A binder for this site on a DinB family protein from Bacillales had to cover a largely nonpolar stretch of helix and loop while accommodating the histidines and charged groups beside it. None of these designs was made or assayed, and all structures and effects on binding are predictions.

Target sequence: MLAIQEQQNSTRKHLLSLLDGLSDTQLNWKPNEHTWSIAQVVQHIASVQGGAAKIIQLGLAQEPIFVPRDIPLDEMILDRSKKFNAPERLHPLAEPKTLEQLQEILHNSQEQFIGALGSIEDESLLDKTAPPMPHPAFGHLSTNQWIMAAPLHEQRHIKQIEEIKEQLQLS

Starting minibinder, 76 residues: SDEDEEEMARDRRDTREFLESIRPQSDEDRAFYIDFFAPLLSDLSEPAARLGDQIRDAYRSADSYDEFAAAVLPLL

Predicted complex (target, then binder):
Amino acid sequence: MLAIQEQQNSTRKHLLSLLDGLSDTQLNWKPNEHTWSIAQVVQHIASVQGGAAKIIQLGLAQEPIFVPRDIPLDEMILDRSKKFNAPERLHPLAEPKTLEQLQEILHNSQEQFIGALGSIEDESLLDKTAPPMPHPAFGHLSTNQWIMAAPLHEQRHIKQIEEIKEQLQLS
Amino acid sequence: SDEDEEEMARDRRDTREFLESIRPQSDEDRAFYIDFFAPLLSDLSEPAARLGDQIRDAYRSADSYDEFAAAVLPLL
Repeated sequence: MLAIQEQQNSTRKHLLSLLDGLSDTQLNWKPNEHTWSIAQVVQHIASVQGGAAKIIQLGLAQEPIFVPRDIPLDEMILDRSKKFNAPERLHPLAEPKTLEQLQEILHNSQEQFIGALGSIEDESLLDKTAPPMPHPAFGHLSTNQWIMAAPLHEQRHIKQIEEIKEQLQLS
Repeated sequence: SDEDEEEMARDRRDTREFLESIRPQSDEDRAFYIDFFAPLLSDLSEPAARLGDQIRDAYRSADSYDEFAAAVLPLL
């Protein structure tokens, strides 16, 4: 658990450093109508992290009968080559956000995730249990695999934010 | 393209599995799973994101899980 907490804290520091110094206009700027703004990406990161926190609790509540598959999550999650975002009309994330609102959103999801990790009493159950919900890309994952996927998901979207910042500089 | 059709066929199959996997769960847990599954679909592709939004919309419109599932199955 300590290594994952350190990984997540380092990942979050990187994300927050990317947002620092951006105006509210820049945070909500869209490269085009078919891609997310930085603010929408941040809200998506927080939503998935908060959900992962609850998935950990739901997974640990299951009977310890799960046998995990060997999945190269770091390679598969960090690959940005085939990603699309939905148009804004299909997501409730369209409302503009201030930097302060995004920082609050990220703080709350981080507290939820780190809190869920800190509540784990028996680490031997992490690969023996799984939430009933499959991952849409990977199928059923163990509780441990959901934990490992969470900081990687944020890292994937950090790359997306860096791409948007490059486009801002050219606009 | 053939790759896009194969990806959507997989996404639809995995969504059918998702619906069956959460069916025995409580109303509260099912609401969470549905709200969490949709954003995960949006990480895969634009068509998968649209499927996720259709699933959320069907859930909001339904009066029961069985009504919800019946509304979603034709999309799959």

In the starting model, binder helix 2 laid F32, Y33, F36, F37, L40, L41 and L44 across the target's V48–L58 helical face and P132–A137 loop. Binder helix 1 flanked that loop, and helix 3 lay against target A86, P87 and L90. Each step made one substitution in the current lead, meaning the best design up to that point.

The first step, F18I in helix 1, was expected to reduce affinity greatly. The phenylalanine had rested on target M133 and P134, whereas isoleucine reached only P134. Binder Q25 and Y33 also lost target P132, suggesting that the ring helped seat the whole loop.

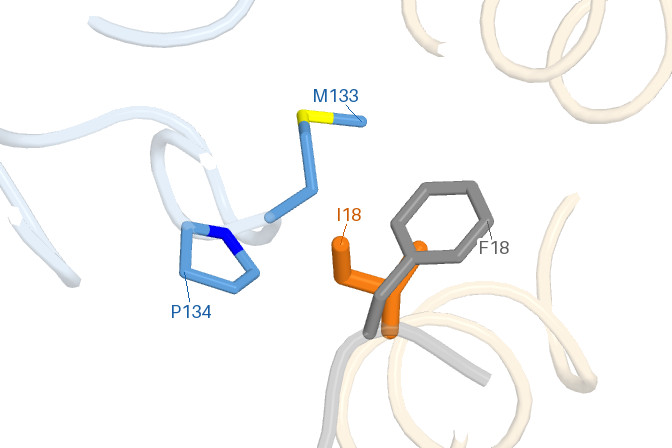
F18I beside target M133 and P134, with the old side chain gray, the new one orange and target residues blue. Only one of the repeated predictions is pictured each time, with dashes for its possible hydrogen bonds; only those that persist from model to model count as bonds in the text.

Q25R, in the loop after helix 1, sharply reduced predicted affinity. Glutamine had lain against target P132, and with arginine no reliable binding arrangement emerged. The longer, charged side chain may have fitted poorly there.

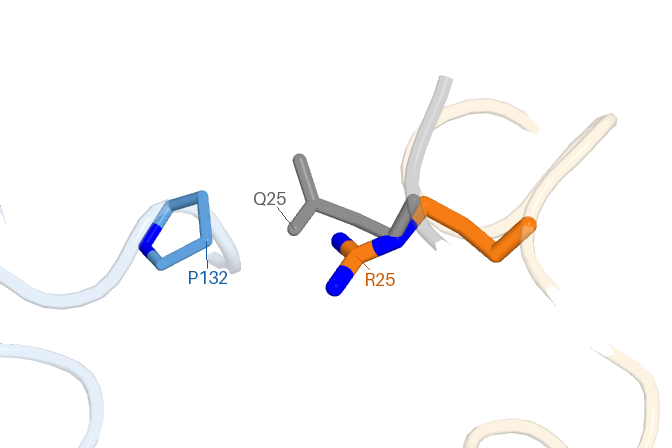
Q25R next to target P132.

Y33M in helix 2 was also expected to reduce affinity greatly. Tyrosine had spanned target I55 and L58 on the helix and P132 and M133 on the loop. The methionine variant could not be placed with confidence, leaving the structural cause uncertain.

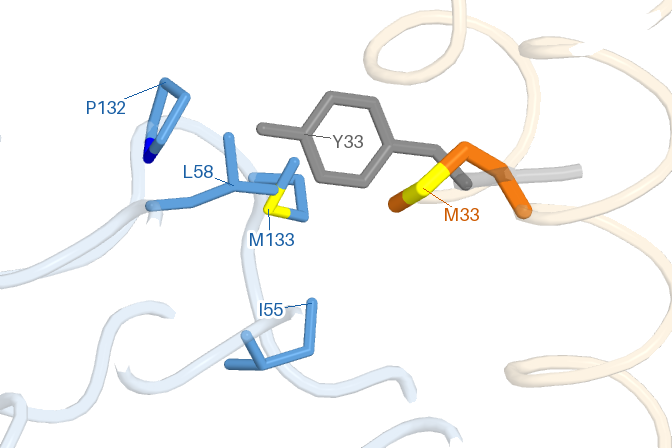
Y33M among target I55, L58, P132 and M133.

With R50E in helix 3, predicted affinity fell steeply. Arginine had only grazed target R89, and glutamate held no lasting contact. The binder shifted, its F18, Q25 and F32 losing contacts while S21 and F37 gained others. Charge reversal may have driven the shift, but the local contacts explained little.

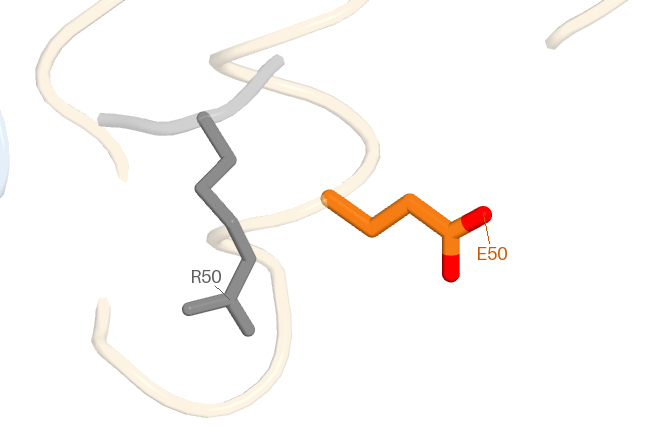
R50E, with the old binder overlaid on the new pose.

D43N in helix 2 brought a large reduction in expected affinity. Aspartate had hydrogen-bonded to target H44, H153 and H157. Asparagine kept none of these bonds, and the binder adopted a different pose. The two residues are nearly the same size, so the histidine cluster probably needed the charged carboxylate.

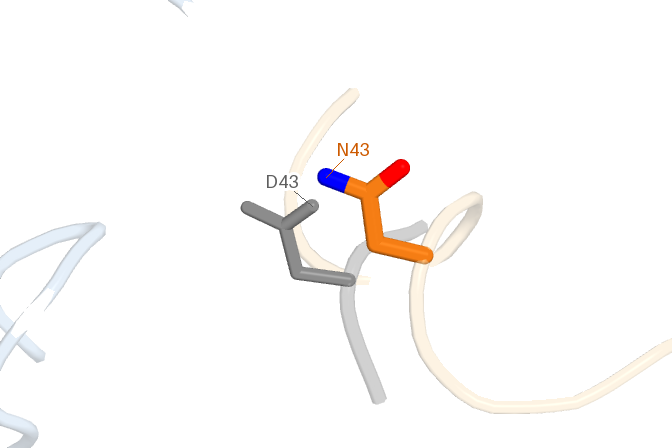
D43N, with the old binder superposed on the new pose.

D11I in helix 1 was expected to enhance affinity, and this variant replaced the starting design as the current lead. Aspartate had made no consistent target contact, while isoleucine brushed target P136. Removing a charge beside a nonpolar ring may have mattered as much as that light touch.

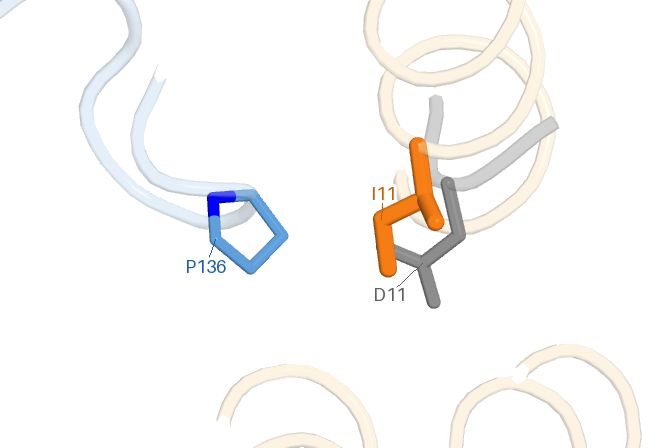
D11I near target P136.

F32L in helix 2, made on the D11I background, reduced predicted affinity. Phenylalanine had covered target G51, K54, I55 and L58, and leucine retained only K54. Glycine leaves a shallow hollow on a helix, which the broad ring probably filled better. New contacts from binder D14 and E17 apparently did not compensate.

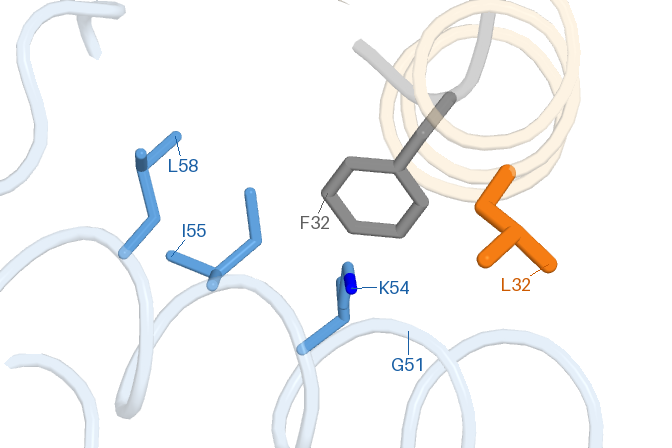
F32L against target G51, K54, I55 and L58.

Y33A was expected to reduce affinity as well. Alanine gave up the tyrosine's bridge between target helix and loop, scarcely reaching M133, and binder F36 and F37 lost that methionine too. Together with Y33M, this suggested that neither a small nor a flexible side chain could replace the ring.

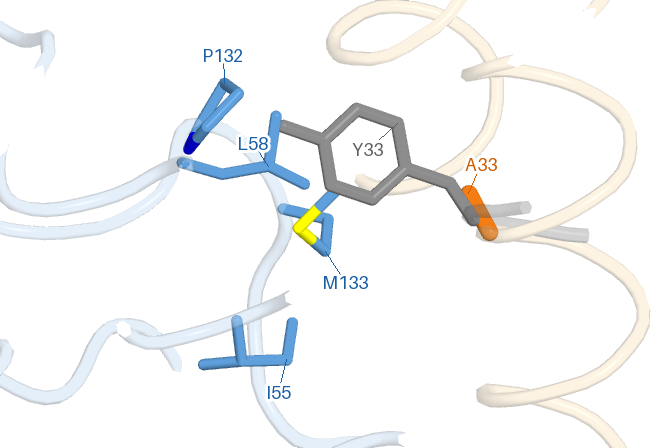
Y33A with target I55, L58, P132 and M133.

D14N in helix 1 enhanced predicted affinity, making D11I+D14N the current lead. Aspartate had skimmed target P134, H135, P136 and G139. Asparagine settled against P136 and hydrogen-bonded to its backbone, while binder E17 gained packing against target P134 and H140. A proline backbone offers only a carbonyl acceptor, so the amide's ability to donate a hydrogen bond plausibly explained the gain.

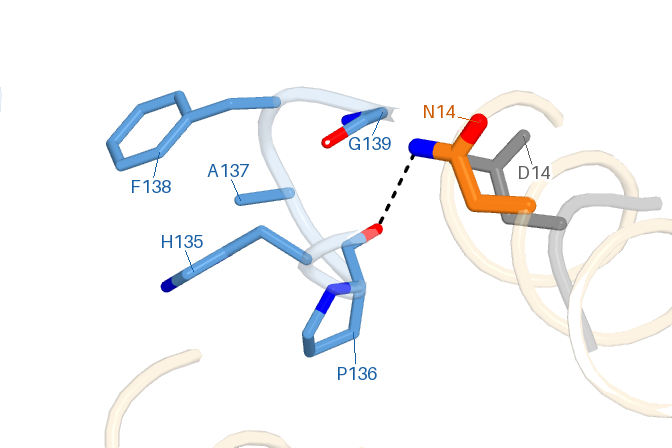
D14N alongside the target loop from H135 to G139.

R10E in helix 1 left expected affinity about the same and was not kept. Both side chains made only glancing contact with target P136 and A137, so the charge probably remained in solvent.

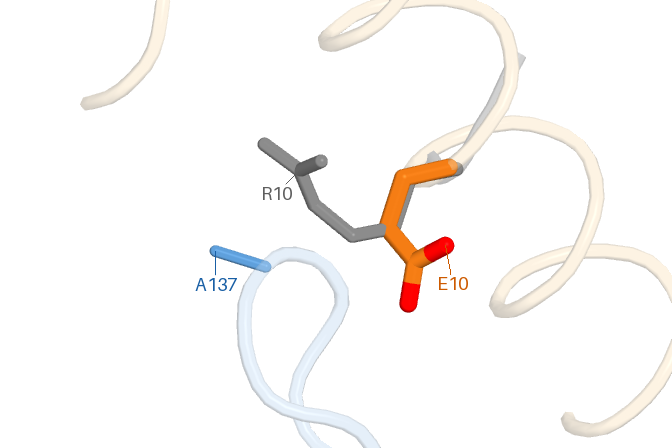
R10E near target A137.

D43E made no appreciable difference to predicted affinity, and aspartate stayed. Glutamate preserved the hydrogen bonds to target H44, H153 and H157 and the packing against H44. Set beside D43N, this implied that the carboxylate mattered more than side-chain length.

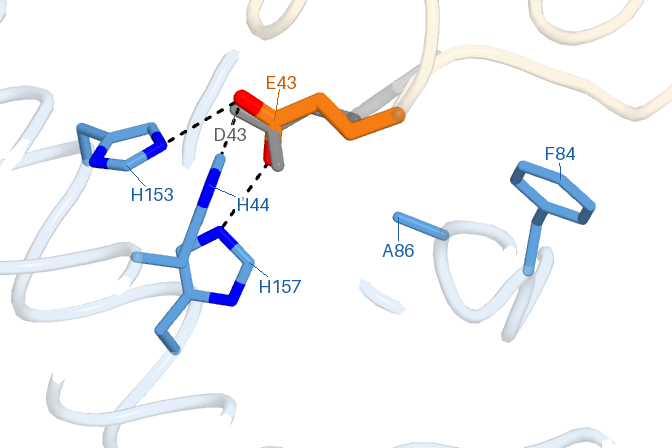
D43E with target H44, H153, H157, F84 and A86.

R56N in helix 3 was expected to be neutral for affinity and was set aside. Arginine had lightly touched target L90 and H91, and asparagine touched only L90. There seemed to be little interaction to lose.

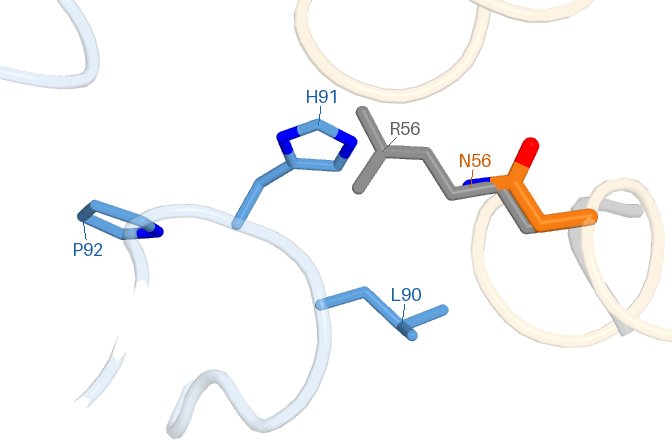
R56N beside target L90, H91 and P92.

After D29I in helix 2, predicted affinity was essentially unchanged, as was the current lead. Either residue just reached target L58, so the added hydrophobic surface apparently found little to bury against.

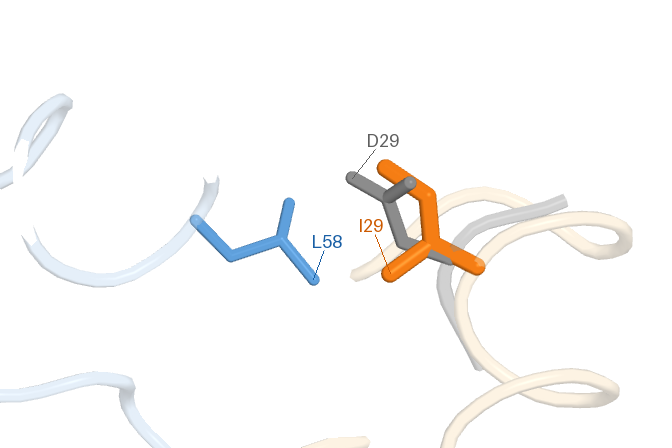
D29I near target L58.

L41V in helix 2 was expected to reduce affinity severely. Valine still met target P136, as leucine had, but binder Y33 lost target I55 and L58, and binder Q25 lost target P132. Although helix 1 gained hydrogen bonds to the target loop, the shorter, β-branched residue may have unsettled packing along helix 2.

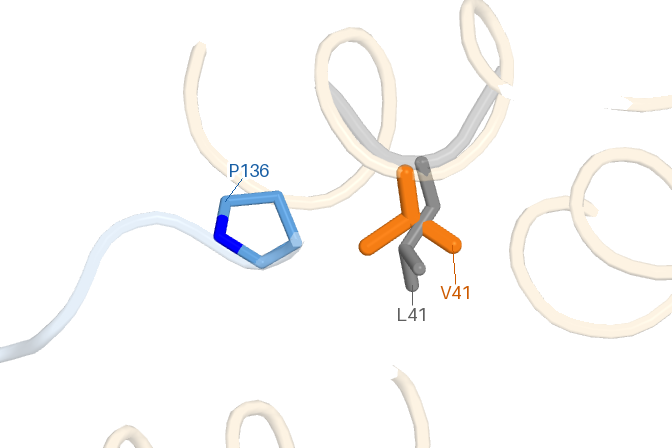
L41V against target P136.

D53E in helix 3 had little effect on expected affinity and was not adopted. In the current lead, aspartate formed a salt bridge with target R89 and leaned on L90. Glutamate instead bonded to the R89 backbone and lay against target E88 and L90, seemingly an even trade.

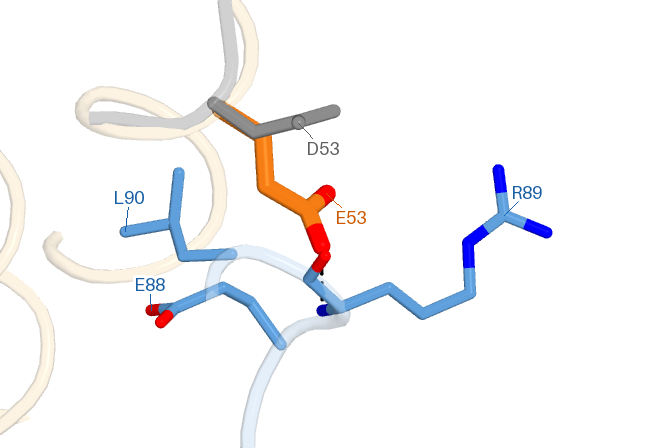
D53E with target E88, R89 and L90.

Predicted affinity held level with R50K, and arginine was retained. Neither residue engaged the target steadily in this background. The contrast with R50E was consistent with a position that accepted positive charge and disfavored negative charge.

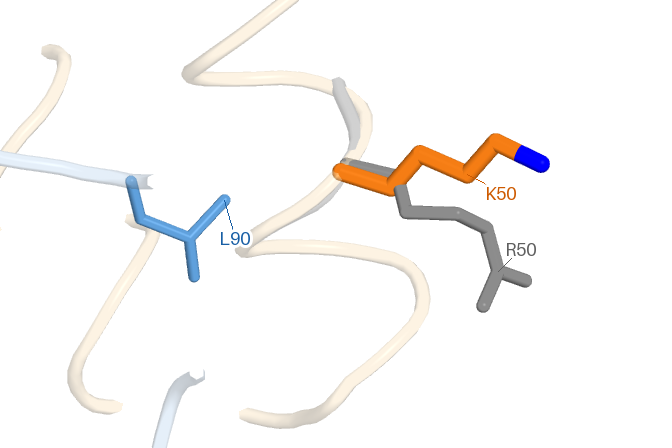
R50K near target L90.

R56I was likewise expected to leave affinity unaltered and was not carried forward. Isoleucine lost the arginine's faint contacts with target L90 and H91, reinforcing the view that this position was peripheral.

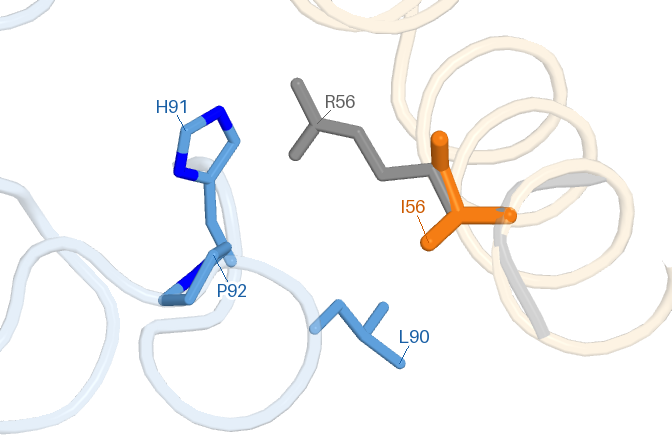
R56I beside target L90, H91 and P92.

P39Q in helix 2 roughly matched the current lead in predicted affinity and did not replace it. Proline had hardly reached target H44 and V48. Glutamine nestled against target S47 and V48, hydrogen-bonding to S47 and the V48 backbone. The contacts did not explain the absence of a gain, though desolvating an amide can offset its new bonds.

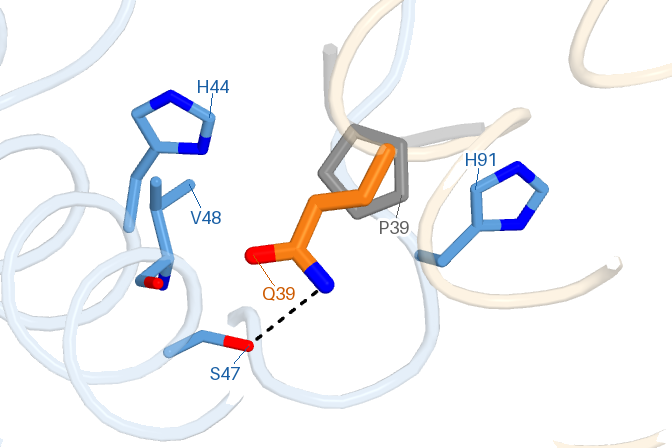
P39Q among target H44, S47, V48 and H91.

The best design overall was D11I+D14N, which was expected to have far higher affinity than the start. Its confidently modelled interface also included salt bridges from binder D4 and E7 to target K82.

Final sequence: SDEDEEEMARIRRNTREFLESIRPQSDEDRAFYIDFFAPLLSDLSEPAARLGDQIRDAYRSADSYDEFAAAVLPLL

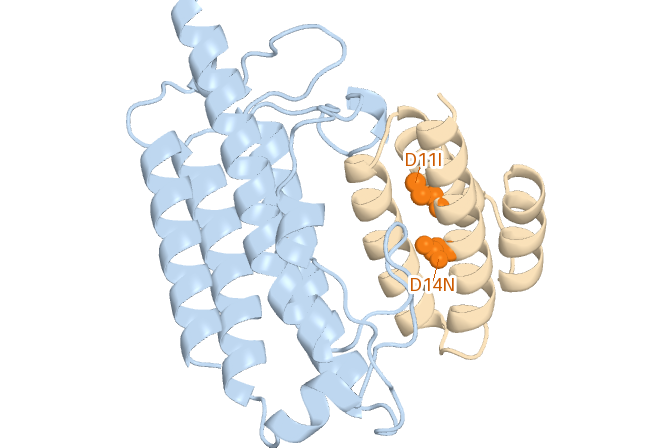
The final complex, with the target pale blue, the binder pale orange and the D11I+D14N side chains as orange spheres.

Taken together, the predictions favored a binder with aromatic rings at 18, 32 and 33 to cover the target's nonpolar helix and loop, leucine at 41 against target P136, and a carboxylate of either length at 43 facing target H44, H153 and H157. Binder F36, F37, L40 and L44 completed the nonpolar face but were never varied. Near target P136, the models preferred isoleucine at 11 and a hydrogen-bond-donating amide at 14 over aspartates.

The changes to avoid, by prediction, were removing those rings, shortening binder L41 to valine, neutralizing position 43, and placing arginine at 25 or glutamate at 50. Binder positions 10, 29, 39, 53 and 56 tolerated the substitutions tried, with no expected gain in affinity.